# A nanobody against chloroplast ribosomal protein L9

The target is the chloroplastic 50S ribosomal protein L9 from Pentapetalae, or possibly one domain of it.

Target sequence: MEIFRVFTTPLLLKEMKMEEERIEAEKKRVREEAQQLALIFETVGAFKVKRKGGKGKQIFGSVTAQDLVDIIKAQTQRDVDKRIVSVPEIRETGEYIAELKLHPEVTARVRLIVYAN

Starting nanobody (VHH): QVQLVESGGGLVQPGGSLRLSCAASGFTFSDYAMNWYRQVPGQGLEWVTSILDNGRTLYADSVKGRFTVSRDNPKSTVSLQMNSLKPEDTGVYYCMAYGPGLSFDEHWGQGTQVTVSS

Predicted structure:
């Protein structure tokens, strides 16, 4: 009982509150950085991928998370871990939405254009 | 007819300044995010800066603190103030309007040359 009261003294409470404020500020900073990055990827325009065309709108091969990572690096000079990238199934030329889970609370939705010519 | 026309490029010494302008017509300018891209010799197009419809600005790390983007919605113009220019900033600068909604319209200008050299 007395040990717990000592741990809750005014000085200890001040130190705990300061550490809690530091932790919360860091969490906010990280989330805000992710939000700014998401805004960049959503605003810079569509990410464009060329593929060899087949019959009609069909394409040869697929478009992968690594392809999008490479295009983002080329266009924005920013590295993105492919494990946070979600690309829909792409079998034809067209416009698609891919997702980047930059933070647990922040997902960027980016435009992807697949073309053949 | 949508049109974007860049101007203000030129030859400048390292450490110098230039101000680029982009005049837009043929669409509802205030609804669009406006982007600046550059084509660096021997490399592809790279994003430089954006200014959103609400006036919020975003910058590539390589230009933060040196470049300032602004827009004038009544005049349908976007401007790029480039200070402390470096040889690495040399390239053709393009204005691009990125539309709202599901259309994801992209409208590109013809570009203006910026050369930073001694």
């Amino acid at each position: 009982m007395e040990i717990f009261r000592v741990f809750t003294t005014p000085l200890l409470l001040k130190e705990m509150k300061m550490e809690e404020e530091r932790i919360e500020a860091e969490k906010k900073r990280v989330r805000e950085e992710a939000q700014q990055l998401a805004l960049i990827f959503e605003t810079v325009g569509a990410f464009k991928v060329k593929r060899k065309g087949g019959k009609g709108k069909q394409i040869f091969g697929s478009v992968t998370a690594q392809d999008l990572v490479d295009i983002i690096k080329a266009q924005t000079q920013r590295d993105v871990d492919k494990r946070i990238v979600s690309v829909p199934e792409i079998r034809e030329t067209g416009e698609y939405i891919a997702e980047l889970k930059l933070h647990p609370e922040v997902t960027a939705r980016v435009r992807l254009i697949v073309y053949a010519n | 007819q949508v049109q974007l026309v860049e101007s203000g490029g030129g030859l400048v010494q390292p450490g110098g300044s230039l101000r680029l302008s982009c005049a837009a017509s043929g669409f509802t300018f205030s609804d669009y995010a406006m982007n600046w891209y550059r084509q660096v010799p021997g490399q592809g197009l790279e994003w430089v800066t954006s200014i959103l419809d609400n006036g919020r600005t975003l910058y590539a790390d390589s230009v933060k603190g040196r470049f300032t983007v602004s827009r004038d919605n009544p005049k349908s113009t976007v401007s790029l103030q480039m200070n402390s220019l470096k040889p690495e900033d040399t390239g053709v600068y393009y204005c691009m309007a990125y539309g709202p909604g599901l259309s994801f319209d992209e409208h590109w200008g013809q570009g203006t040359q910026v050369t930073v050299s001694s």

Residues are numbered sequentially along each chain, without an antibody numbering scheme. All structures here are computed, and every binding outcome is inferred from those models, not measured.

## The site

The target offers a largely nonpolar helical face, made of Q36, L39, I40, T43 and V44, that ends in a loop at G45 and A46. On one side lie Q75, Q77 and R78. On the other are strands carrying K48, E95, I97, R109, R111 and I113.

In the starting nanobody, framework W47 and CDR2 residues L52, R56 and L58 cover the helix, while N35 and Y37 hydrogen-bond to its backbone. Y37 and W47 also engage the target's Q75, and D61 pairs with its R78. CDR3 reaches the loop and strands through Y98, F104 and E106.

Each variant is built on, and compared with, the best design so far, called the reference.

## S103D

S103D is predicted to strengthen binding. The CDR3 serine only grazes the target's R111, and the aspartate lies loosely near both R111 and E95. A negative charge may suit the neighborhood of the arginine, but no salt bridge appears, so the contacts leave the gain largely unexplained. D103 is carried forward.

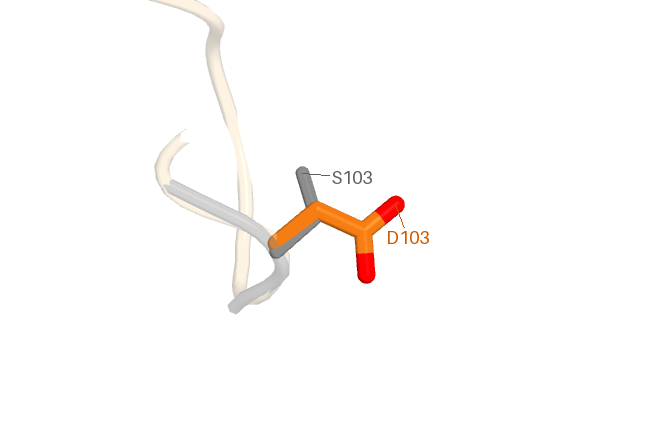
S103D with no target residue near enough to draw; close-ups show the old side chain in gray, the new one in orange and any target residues in blue. Throughout, dashed lines are the polar contacts of just the one model drawn; only those that persist from model to model count as bonds in the text.

## D105E

This variant ranks far worse. The binder's D105, in CDR3, has marginal contact with the target's R111, and glutamate holds no consistent contact at all. The charge is unchanged and the lost contact slight, so the cause may lie in how the longer side chain affects the loop. D105 stays.

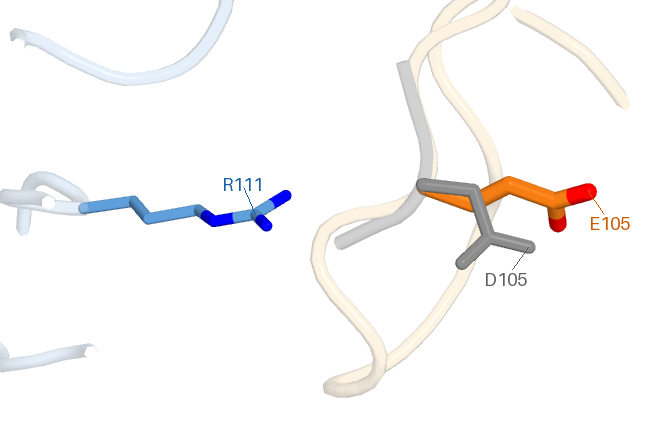
D105E beside the target's R111.

## E106F

E106F is expected to reduce affinity sharply. In the reference, this CDR3 glutamate hydrogen-bonds to the backbone of the target's A46 and forms a salt bridge with K48. Phenylalanine can do neither, which probably explains why the variant has no reliable modelled placement. It is discarded.

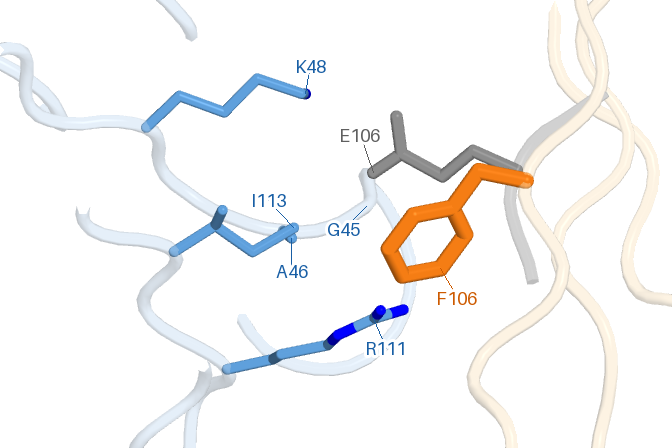
E106F laid onto the reference pose, with target residues G45, A46, K48, R111 and I113.

## Y59K

Y59K gives a poorer predicted binder. Tyrosine and lysine at this CDR2 position both just brush the target's R78. Another positive charge near that arginine, which already has the binder's K64 close by, may be unfavorable, although the contacts show no clear change. Y59 is kept.

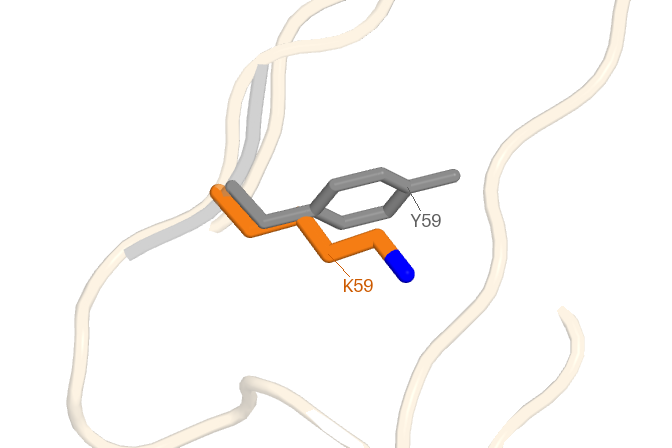
Y59K, with no target residue close enough to be drawn.

## A33S

The model predicts that A33S weakens binding. The CDR1 alanine sits at the edge of contact with the target's T43, and so does serine. The added hydroxyl finds no hydrogen bond to the target, so it may pay for leaving water without a return. The reference is unchanged.

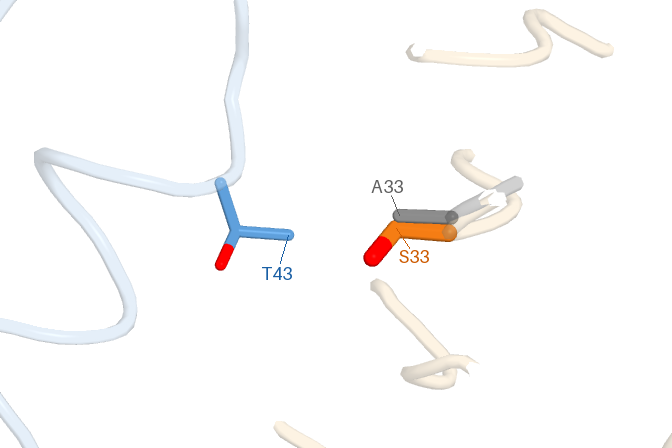
A33S next to the target's T43.

## A33F

A33F ranks better. The ring rests against the target's T43, which alanine hardly reaches, and elsewhere the backbone of the binder's Y59 gains a hydrogen bond to R78. Taken with the serine result, this suggests that position 33 rewards nonpolar surface large enough to meet the helix. F33 joins D103 in the reference.

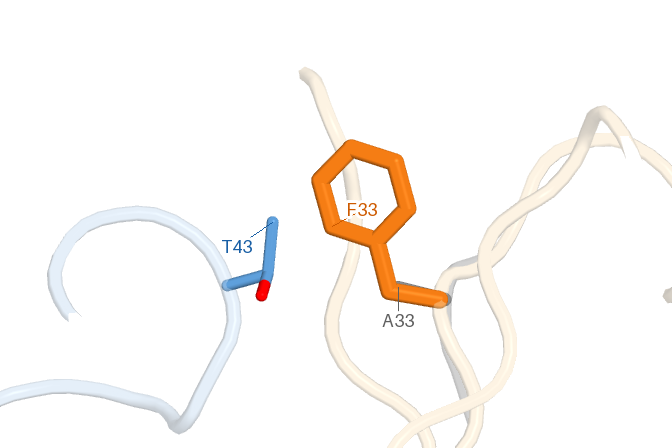
A33F next to the target's T43.

## N35V+R56W

Together these mutations are predicted to be very harmful. The binder's N35, in CDR1, hydrogen-bonds to the backbone of the target's T43 and lies against V44, while R56 in CDR2 leans on L39. Valine cannot make that side-chain bond, and tryptophan replaces a flexible chain with a rigid ring. The variant yields no dependable complex and is dropped, with either mutation a possible cause.

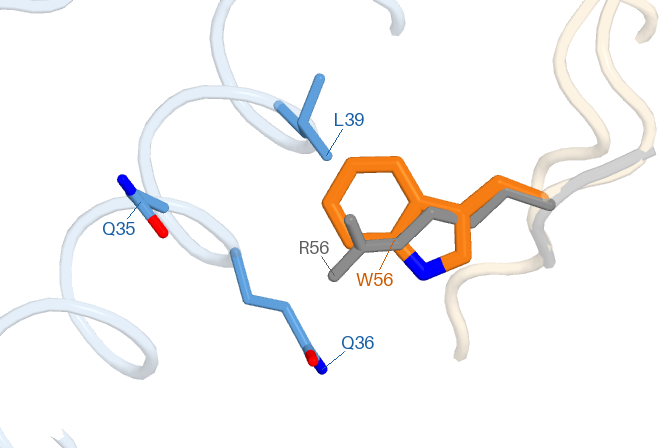
R56W from the double variant, laid onto the reference pose with target residues Q35, Q36 and L39.

## N35W+M96S

This pair makes a much poorer predicted binder. Tryptophan puts a large ring where N35 fits against the target's T43 and V44, and serine shortens M96, a CDR3 residue that skims V44 and G45. No trustworthy binding geometry emerges, and neither mutation is kept. Both variants that replace N35 fare badly, consistent with a need for its small amide, but neither tests that position alone.

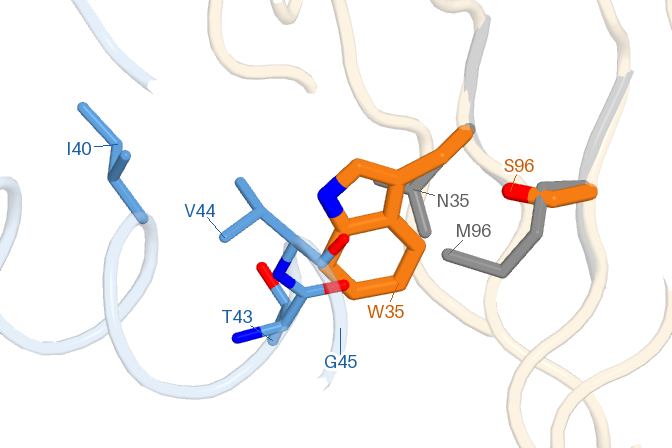
N35W+M96S laid onto the reference pose, with target residues I40, T43, V44 and G45.

## R56N

A large drop in affinity is expected from R56N. The binder's arginine lies against the target's L39, whereas the shorter asparagine makes no lasting contact. The losses spread: L58 leaves the target's Q36, Y59 loses its bond to R78, and F104 leaves I97. Arginine's long aliphatic stem can serve as a packing surface, and here it seems to help seat the whole nanobody. R56 remains.

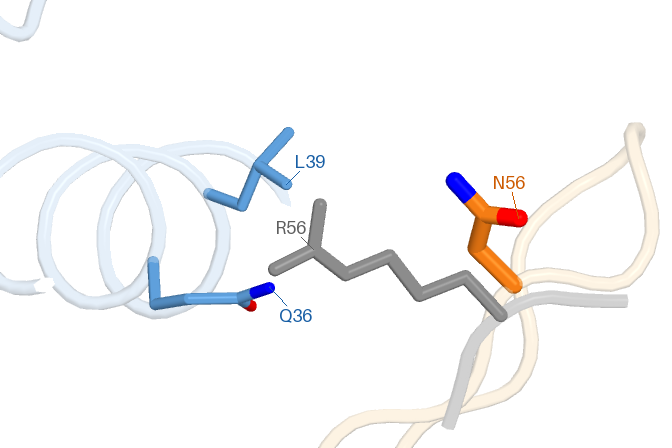
R56N with the target's Q36 and L39.

## Y98V+P100A

These CDR3 mutations are predicted to enhance affinity. Y98 spans the target's T43, G45 and R111, while valine keeps only G45. Neither proline nor alanine at position 100 has a stable target contact.

The gains appear nearby. The backbones of the binder's G99 and D103 now hydrogen-bond to R111, and F104 adds contact with the target's A46, although N35 loses its packing against V44. Removing a bulky ring, releasing proline's backbone constraint, or both may let the loop settle around R111. The credit cannot be divided, and both mutations enter the reference.

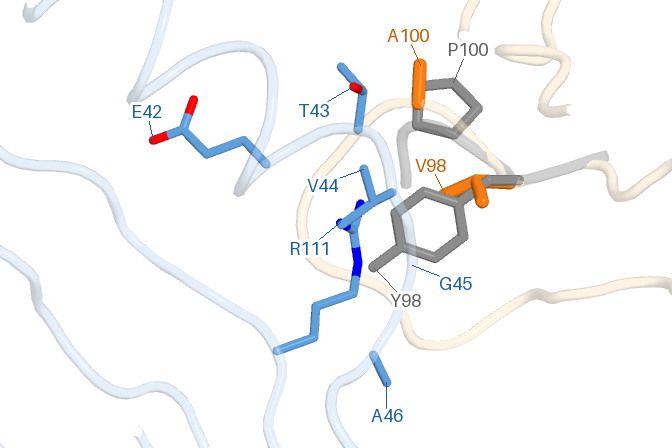
Y98V+P100A with target residues E42, T43, V44, G45, A46 and R111.

## E106F on the updated reference

In this background, E106F ranks far worse. The mutation again removes the bond to the target's A46 backbone and the salt bridge to K48, and the model cannot place the binder with confidence. The new CDR3 contacts apparently do not compensate, so E106 stays.

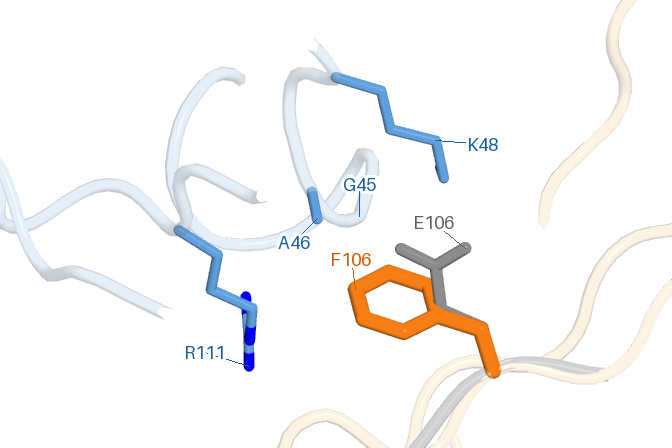
E106F laid onto the updated reference pose, with target residues G45, A46, K48 and R111.

## F104K

F104K is predicted to weaken binding. This CDR3 ring lies across the target's A46, E95, I97, R111 and I113. Lysine retains only R111, through packing and a backbone hydrogen bond. The binder's V98 also loses G45, and G99 and G101 lose their backbone bonds to R111, while a new bond from S62 to the target's Q77 does not make up the difference.

A flexible cation is probably a poor match for two isoleucines and an arginine, and the ring may also brace the loop. F104 is retained.

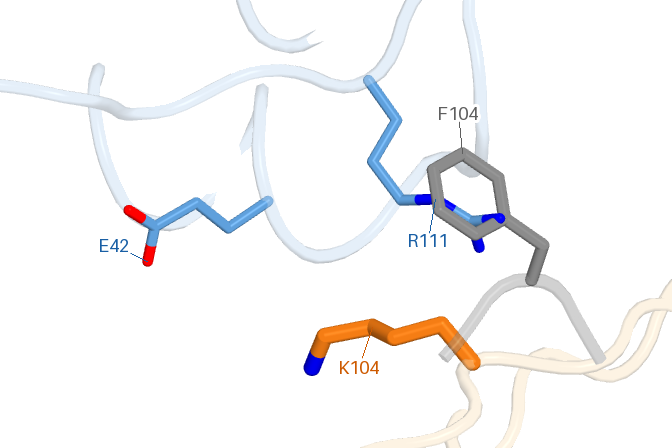
F104K with the target's E42 and R111, the old binder laid onto the new pose.

## L52I

L52I leaves predicted binding essentially unchanged. Both isomers at this CDR2 position sit against the target's L39 and T43, suggesting that this patch accepts either branching pattern. With no clear gain, the reference keeps leucine.

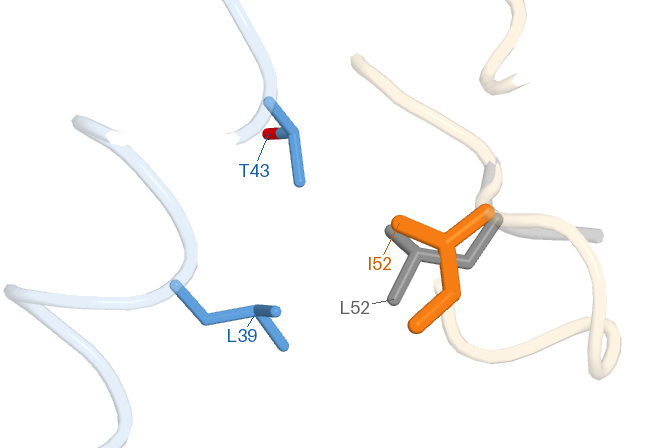
L52I with the target's L39 and T43.

## L58G+F104I

This combination is expected to reduce affinity greatly. Glycine removes the CDR2 side chain that covers the target's Q36, L39 and I40, and isoleucine replaces the broad ring over I97, R111 and I113. No reliable complex results. Thinning two separate nonpolar contacts at once is a plausible cause, though their shares are unknown. Neither mutation is adopted.

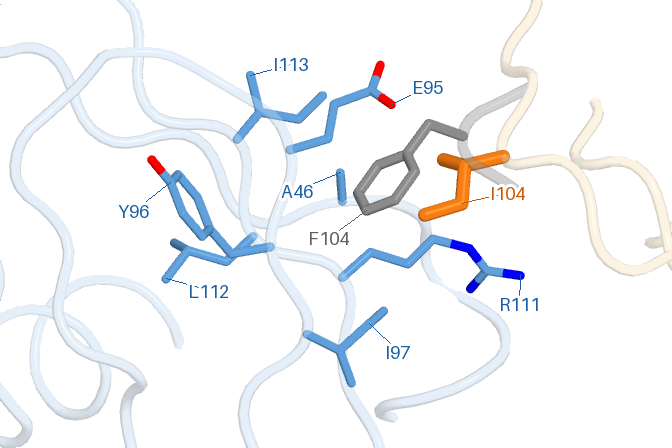
F104I from the double variant, laid onto the reference pose with target residues A46, E95, Y96, I97, R111, L112 and I113.

## E106Y

With E106Y, the nanobody is a far poorer predicted binder. Tyrosine can hydrogen-bond, but it is bulky and has no negative charge to pair with the target's K48. As with phenylalanine, the binder's placement becomes uncertain, which suggests that a hydroxyl on a ring cannot replace the carboxylate. E106 is kept.

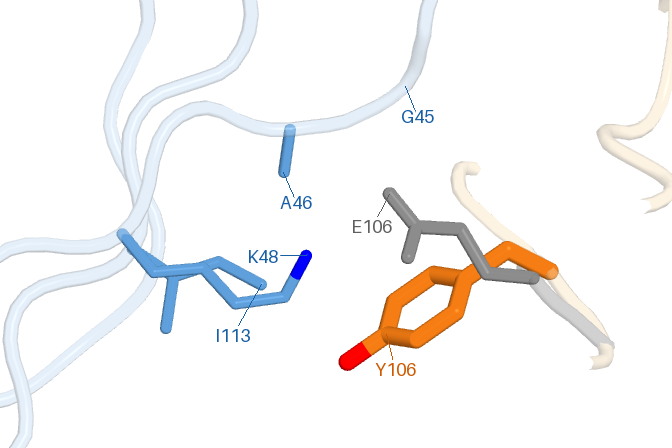
E106Y laid onto the reference pose, with target residues G45, A46, K48 and I113.

## G101L

G101L is predicted to be harmless but brings no clear benefit. The CDR3 glycine's backbone bond to the target's R111 disappears, and leucine finds no consistent contact, while the binder's Y37 gains packing against V44. Either the lost bond matters little or the new contact offsets it. G101 stays.

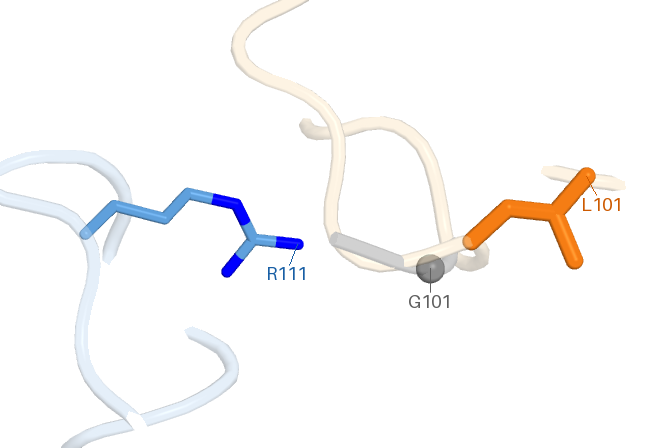
G101L near the target's R111.

## The final design

The best design carries A33F+Y98V+P100A+S103D. It ranks far better than the starting nanobody, and its interface is predicted with confidence.

Final sequence: QVQLVESGGGLVQPGGSLRLSCAASGFTFSDYFMNWYRQVPGQGLEWVTSILDNGRTLYADSVKGRFTVSRDNPKSTVSLQMNSLKPEDTGVYYCMAVGAGLDFDEHWGQGTQVTVSS

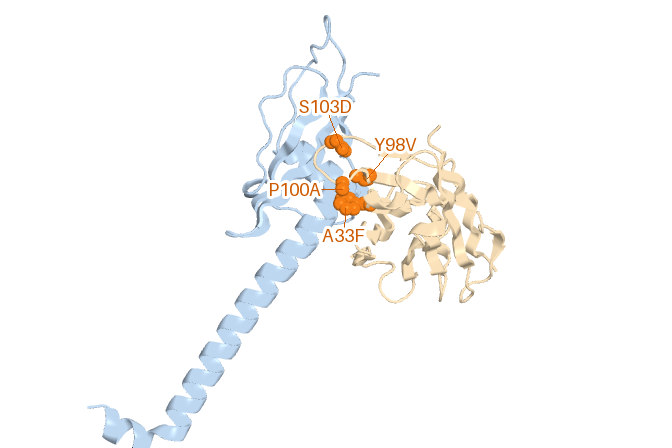
The final complex, with the target in pale blue, the binder in pale orange and the side chains that differ from the start as orange spheres.

## What this target wants from a binder

The predictions favor nonpolar cover for the target's helix: a large ring at binder position 33 against T43, leucine or isoleucine at 52, and the long stem of R56 against L39. W47 and L58 complete this surface, and N35 and Y37 bond to the target's backbone. These four contacts persist in the final model, though none is tested alone.

On the strand side, the predictions favor glutamate at 106 for the target's K48 and A46, and phenylalanine at 104 over I97, R111 and I113. They prefer aspartate at 103 and 105, and V98 together with A100, a pairing that brings the CDR3 backbone into hydrogen bonds with R111.

They argue against aromatic rings at 106, lysine at 59 or 104, serine at 33, asparagine at 56 and glutamate at 105. Changes to N35 or L58 call for caution, since every paired variant containing one is predicted to bind far more weakly.